Substitutions in a minibinder against an acetyltransferase-like protein

The target is the 2,3,4,5-tetrahydropyridine-2,6-dicarboxylate N-acetyltransferase-like protein of Thauera aromatica.

Target sequence: MGITLHPSAIVDDGAQIGDGSRIWHFAHVCAGARIGQGVSLGQNVFVGNKVVIGDHCKIQNNVSVYDNVTLEEGVFCGPSMVFTNVYNPRALVERKNEYRDTLVKKGATLAGC

Starting binder: SIERLVRRFARGGASVRNLSRAARELRRRGMVSRDQADMLIEYAEDGASVVYFIDAAQWLARQ

Predicted complex (target, then binder):
Amino acid sequence: MGITLHPSAIVDDGAQIGDGSRIWHFAHVCAGARIGQGVSLGQNVFVGNKVVIGDHCKIQNNVSVYDNVTLEEGVFCGPSMVFTNVYNPRALVERKNEYRDTLVKKGATLAGC
Amino acid sequence: SIERLVRRFARGGASVRNLSRAARELRRRGMVSRDQADMLIEYAEDGASVVYFIDAAQWLARQ
């Protein structure tokens, strides 16, 4: 059972990843990430510290799931899709305090916007 | 070798179809398990390039 973790991926100490999950080349999973069972993280996927990914999600190549994103079970994120989590981005001024929570509901497909 | 086999299947392009055919042939030859072939097909569906697909297959075959 267990997880499939390619040696080139980096999983920070503290990350929780459920059985059956697959983590491919150059993926990075931060310590605060909580990832369910049977999840697929494709090439170069980033998962941030305040992220929850439900069971059986598929996160295709080059997707960044950064802080304050929650994916319910069975969510599909197509390759190179982008989450935006800053409400009203206006400038190069740093806005870390203005990050918004993003909830992606069960079974949603986030591809081809 | 795994690399030569995969590149032969991908000669017309590293499409999901061609890489999936390569994964199934690797399984038929006993070079990867059924579960490993399924992982490779999924990785091809995720958009893996030929280079990373080959490396994944080689790594899985050693497991």
């Amino acid at each position: 059972m267990g997880i499939t973790l390619h040696p080139s991926a980096i999983v920070d100490d503290g990350a929780q990843i459920g059985d059956g999950s697959r983590i491919w080349h150059f993926a990075h999973v931060c310590a605060g990430a909580r990832i369910g069972q049977g999840v697929s993280l494709g090439q170069n996927v980033f998962v941030g510290n305040k992220v929850v990914i439900g069971d059986h999600c598929k996160i295709q190549n080059n997707v960044s799931v950064y802080d304050n994103v929650t994916l319910e079970e069975g969510v599909f994120c197509g390759p190179s899709m982008v989450f935006t989590n800053v409400y009203n981005p206006r400038a190069l001024v740093e806005r870390k305090n203005e990050y918004r929570d993003t909830l992606v509901k069960k079974g949603a497909t986030l591809a081809g916007c | 070798s795994i690399e030569r086999l995969v590149r032969r299947f991908a000669r017309g392009g590293a499409s999901v179809r061609n890489l999936s055919r390569a994964a199934r042939e690797l399984r038929r030859r006993g070079m990867v398990s059924r579960d490993q072939a399924d992982m490779l097909i999924e990785y091809a569906e995720d958009g893996a390039s030929v280079v990373y697909f080959i490396d994944a297959a080689q790594w899985l075959a050693r497991q």

All structures and binding changes here are computational predictions, not laboratory observations.

1. Problem: A56F enlarges binder Ala56, which rests against target Trp24. Claim: this variant and the reference (the best design so far, here the starting binder) bind about equally. True or false? Solution: False; the variant is predicted to bind worse. It has no reliable bound structure, so one can only infer that a ring crowds this spot.

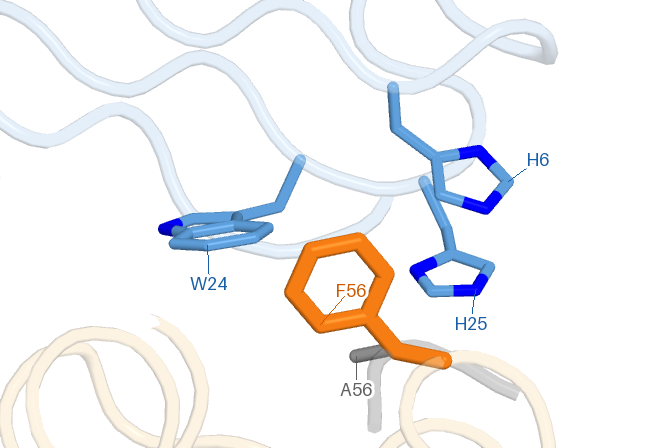
A56F near target His6, Trp24 and His25, with the old side chain gray, the new one orange and target residues blue. Here and below, any dashes link polar atoms that lie close in one sampled model; a bond that most other predictions lack is treated as absent in the text.

2. Problem: Binder Ser49, in a loop, makes no consistent contact with the target. Is S49Y a gain-of-affinity substitution? Solution: No, predicted affinity is about unchanged, and serine stays. The tyrosine only grazes target Gln43, perhaps too lightly to matter.

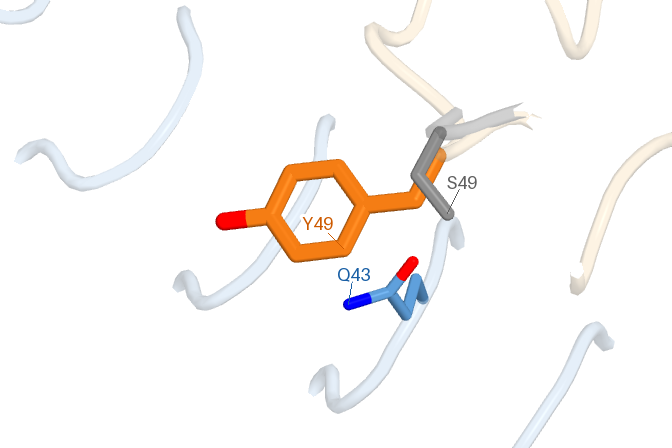
S49Y beside target Gln43.

3. Problem: Binder Asp46, in helix 3, hydrogen-bonds to target Ser40 and Gln60, leans on the latter, and makes a backbone hydrogen bond with target Asn61. Would D46M strengthen the binder's grip? Solution: Yes, it strengthens modelled binding and enters the reference. Methionine gives up those bonds and lies against target Ser40, Leu41 and Gln60. A flexible, nonpolar side chain probably covers this patch without the cost of stripping water from a charge.

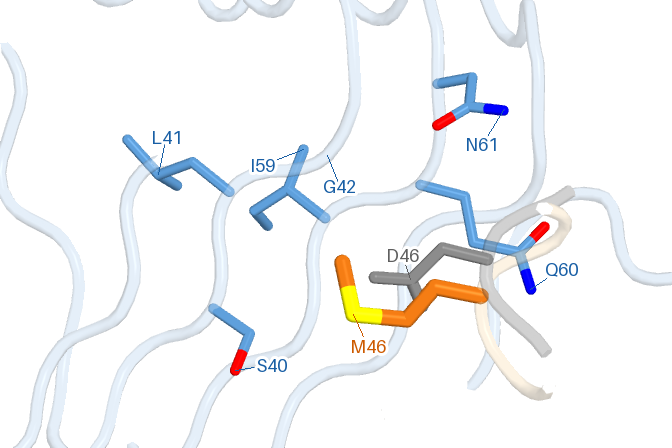
D46M among target Ser40, Leu41, Gly42, Ile59, Gln60 and Asn61.

4. Problem: D55E lengthens binder Asp55, which hydrogen-bonds to target His6 and His25. Claim: the variant and the reference bind about equally. True or false? Solution: True, their predicted binding is about equal, and aspartate stays. Glutamate makes both bonds too, suggesting that either acid can reach the histidines.

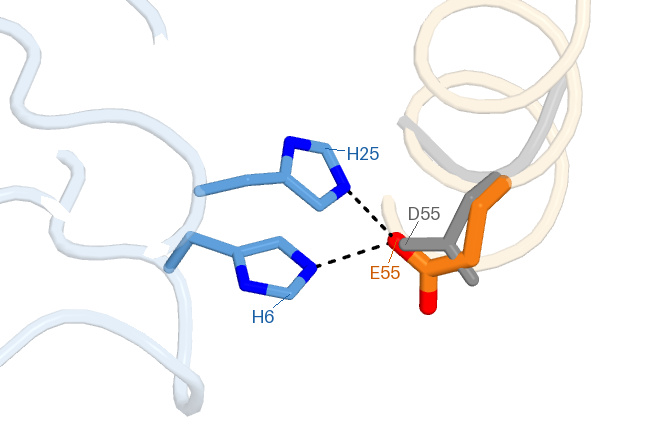
D55E with target His6 and His25.

5. Problem: Binder Ser49 still has no lasting target contact, but the reference now carries Met46. Is S49Y a gain-of-affinity substitution here? Solution: Yes, predicted affinity improves, and Tyr49 is kept. It again only brushes target Gln43, so the contacts do not explain the gain. A substitution's effect may depend on its neighbours.

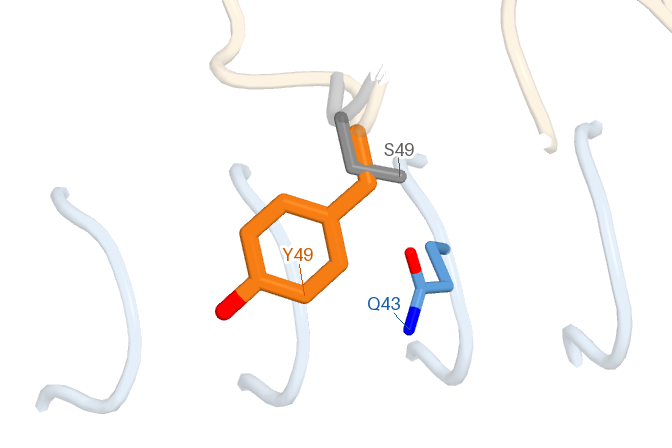
S49Y with target Gln43.

6. Problem: In helix 4, binder Tyr52 lies against target His25, Phe26 and Gln43, while binder Asp55 hydrogen-bonds to target His6 and His25. Would Y52P+D55H strengthen the grip? Solution: No, the modelled grip is far weaker, and no dependable complex emerges. Proline removes an aromatic ring and can distort a helix, while histidine removes a negative charge. Either or both could be responsible.

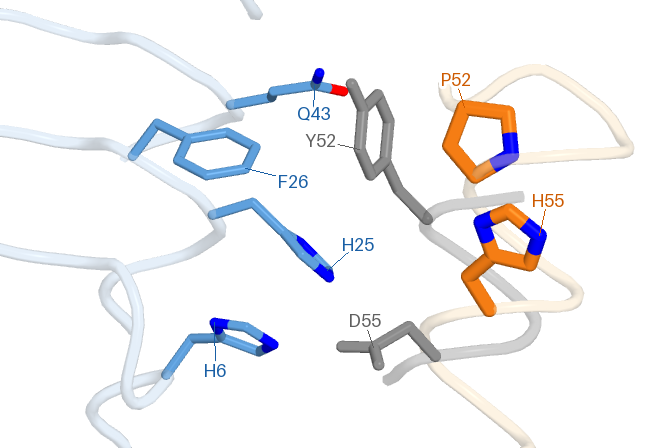
Y52P+D55H near target His6, His25, Phe26 and Gln43.

7. Problem: Y43T shortens binder Tyr43, in helix 3, which sits against target Trp24 and His25 and hydrogen-bonds to that histidine. Claim: the variant and the reference bind about equally. True or false? Solution: False; predicted binding is far worse. Threonine touches only target Trp24. It retains a hydroxyl, but apparently lacks the reach to engage target His25, and small gains elsewhere do not compensate.

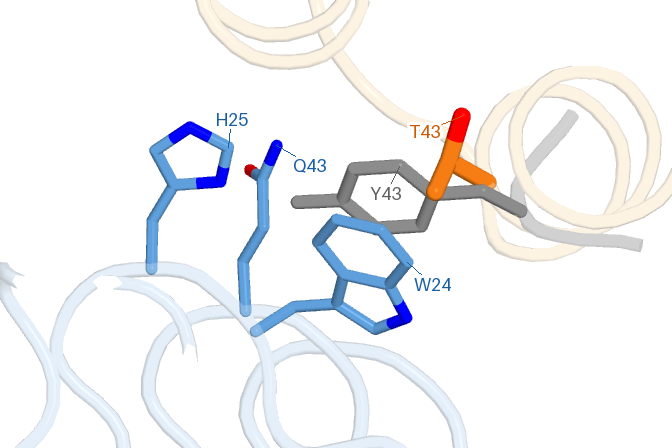
Y43T with target Trp24, His25 and Gln43.

8. Problem: Binder Met39, in helix 3, contacts target Thr4 and Arg22. Is M39L a gain-of-affinity substitution? Solution: Yes, computed affinity rises, and Leu39 joins the reference. Leucine touches the same two residues. Binder Met46 gains contact with target Lys58, but binder Glu42 loses its salt bridge to that lysine, and other packing is lost. These shifts give no clear explanation; perhaps the less flexible leucine is cheaper to hold in place.

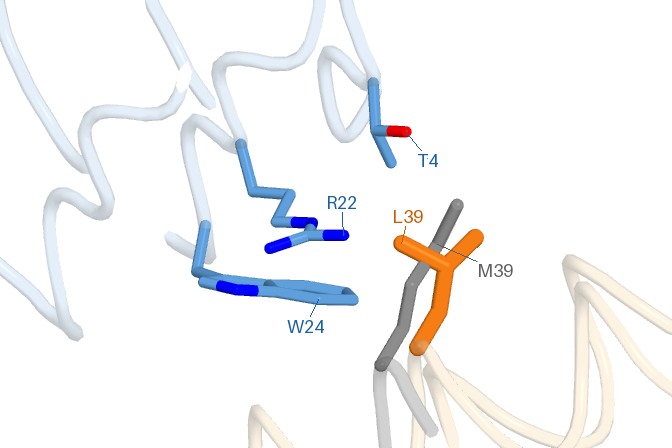
M39L near target Thr4, Arg22 and Trp24.

9. Problem: In the current reference, neither Val50 nor Leu60 of the binder's helix 4 consistently touches the target. Would V50L+L60F strengthen the grip? Solution: Yes, predicted binding strengthens, and both are carried forward. Binder Leu50 remains out of contact, while binder Phe60 settles against target Thr4 and Trp24. Binder Tyr52 also gains a backbone hydrogen bond with target His25. The new ring is a plausible contributor, but this variant cannot separate the two substitutions.

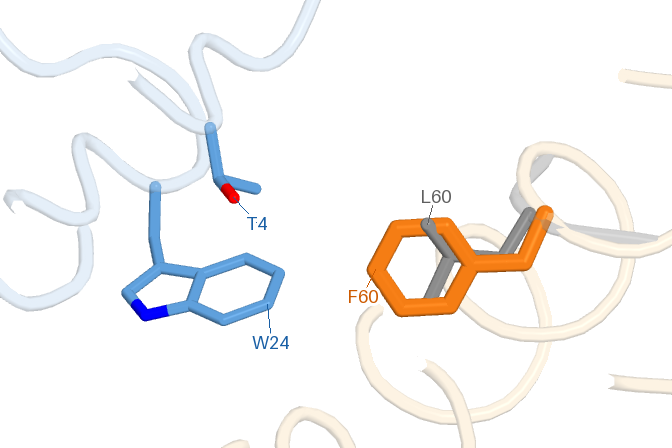
L60F with target Thr4 and Trp24.

10. Problem: Y43R replaces binder Tyr43, which now contacts target Trp24, His25 and Gln43 and still hydrogen-bonds to the histidine. Claim: the variant and the reference bind about equally. True or false? Solution: False; the variant is expected to bind far worse. Arginine keeps target Trp24 and hydrogen-bonds to target Asn61, but abandons target His25 and Gln43. Several neighbouring contacts also go. Length and a new bond seem poor substitutes for tyrosine's fit.

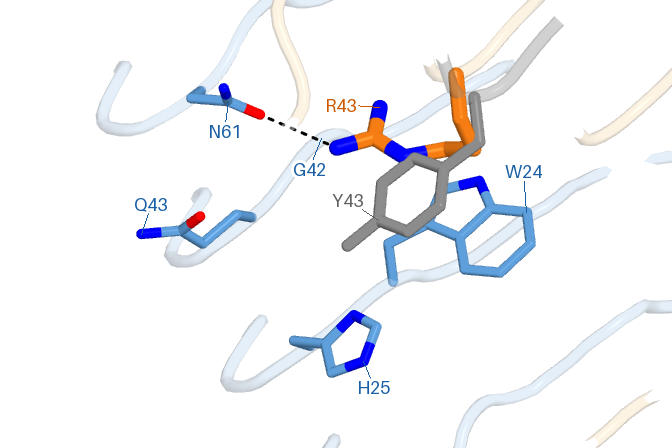
Y43R among target Trp24, His25, Gly42, Gln43 and Asn61.

11. Problem: Binder Phe60 rests on target Thr4 and Trp24. Is F60I a gain-of-affinity substitution? Solution: No, it reduces predicted affinity. Isoleucine holds neither contact, although binder Ala56 regains target Trp24. With binder Leu50 unchanged, this comparison suggests that the ring's reach matters and that being hydrophobic is not enough.

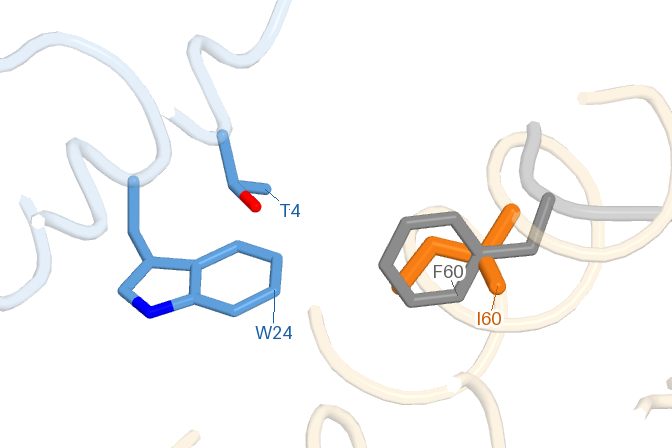
F60I with target Thr4 and Trp24.

12. Problem: Binder Tyr52 lies against target His25, Phe26 and Gln43, with a backbone hydrogen bond to the histidine. Would Y52F strengthen the grip? Solution: No, modelled binding stays roughly where it was, and tyrosine remains. Phenylalanine preserves all these contacts, so the hydroxyl appears dispensable.

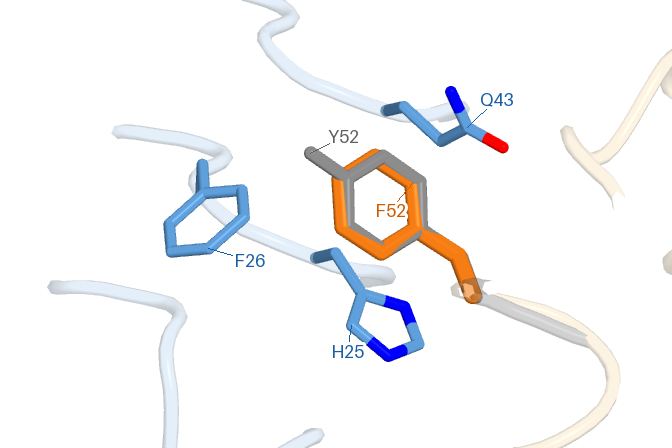
Y52F with target His25, Phe26 and Gln43.

13. Problem: M46D+Y49S restores two starting residues. Binder Met46 covers target Ser40, Lys58 and Gln60; binder Tyr49 now leans on target Gln43 and shares a backbone hydrogen bond with it. Claim: the variant and the reference bind about equally. True or false? Solution: False; predicted binding is far worse. Aspartate forms a salt bridge with target Lys58 and a hydrogen bond with target Gln60, and serine hydrogen-bonds to target Gln43. Yet packing against target Ser40, Gln60 and Gln43 disappears. Polar bonds probably cannot repay that loss, though each substitution's share is unknown.

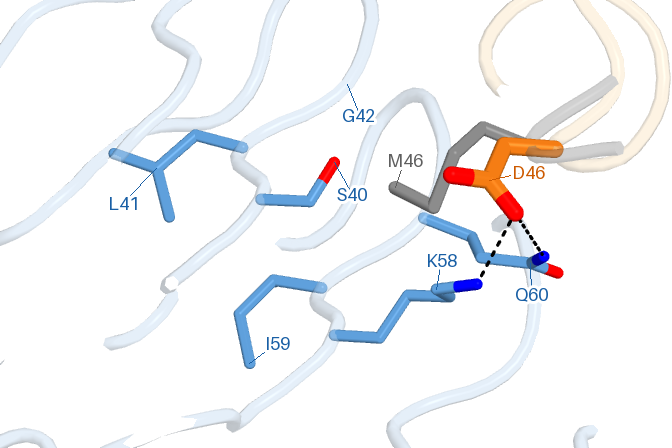
M46D among target Ser40, Leu41, Gly42, Lys58, Ile59 and Gln60.

14. Problem: Binder Met46 spans target Ser40, Lys58 and Gln60. Is M46V a gain-of-affinity substitution? Solution: No, computed affinity falls sharply. Valine keeps target Lys58 and Gln60 but misses target Ser40, and binder Tyr43 and Tyr49 each lose an interaction with target Gln43. Short, branched and less suited to a helix, valine probably cannot fill the site as methionine does.

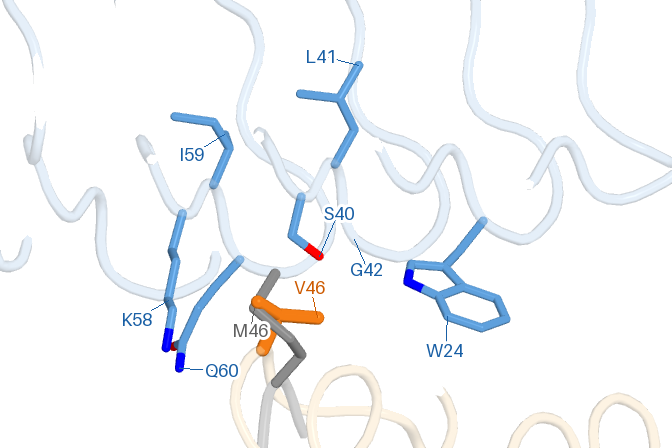
M46V among target Trp24, Ser40, Leu41, Gly42, Lys58, Ile59 and Gln60.

15. Problem: Binder Tyr43 contacts target Trp24, His25 and Gln43, with a hydrogen bond to the histidine. Would Y43M strengthen the grip? Solution: No, the predicted grip weakens greatly. Methionine touches only target Trp24. Like threonine and arginine, it loses target His25, which points to tyrosine's ring, its hydroxyl or both as the missing feature.

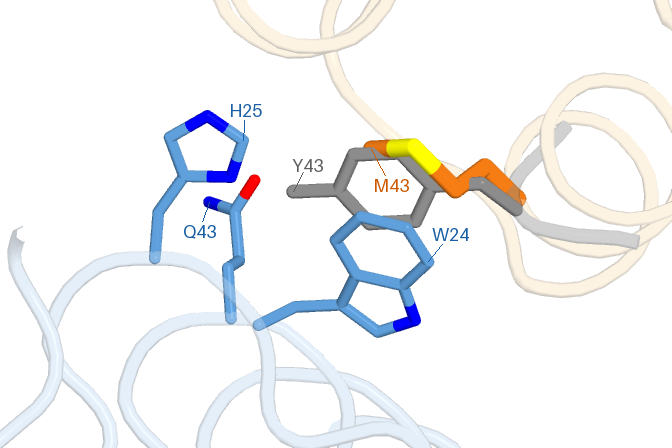
Y43M with target Trp24, His25 and Gln43.

16. Problem: G47Q adds a side chain to binder Gly47, a loop residue with a backbone hydrogen bond to target Asn61. Claim: the variant and the reference bind about equally. True or false? Solution: True, their predicted binding is similar, and glycine stays. The backbone bond survives and glutamine adds no contact, which likely explains the tie.

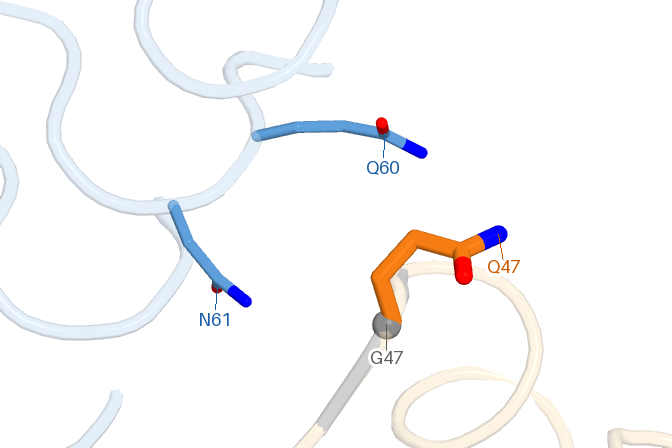
G47Q near target Gln60 and Asn61.

The best design carries M39L+D46M+S49Y+V50L+L60F. It is predicted to bind far better than the starting binder, with a confidently modelled interface.

Final binder: SIERLVRRFARGGASVRNLSRAARELRRRGMVSRDQADLLIEYAEMGAYLVYFIDAAQWFARQ

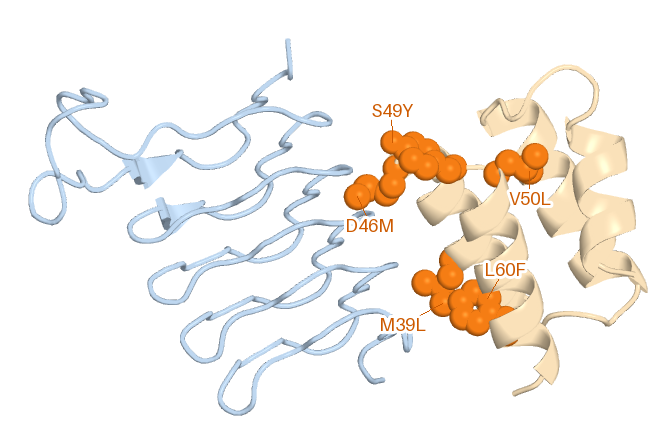
The whole final complex, with the target pale blue, the binder pale orange and side chains that differ from the start as orange spheres.

What does this target want? The predictions favor aromatic side chains over its loops around Trp24 and His25. On the binder, that means tyrosine at 43, tyrosine or phenylalanine at 52, and phenylalanine at 60. Binder Trp59, never varied, covers target Thr4 through Pro7.

They also favor a long, flexible, nonpolar residue at binder position 46, methionine being the best tried, with tyrosine at 49 alongside it and leucine at 39. Either acid at binder position 55 serves target His6 and His25, while binder Glu42, also unvaried, pairs with target Arg22. Binder position 47 accepts glycine or glutamine, and the separate value of binder Leu50 is unknown.

The changes to avoid in the binder, by these predictions, are threonine, arginine or methionine at 43, aspartate or valine at 46, phenylalanine at 56, isoleucine at 60, and proline at 52 combined with histidine at 55.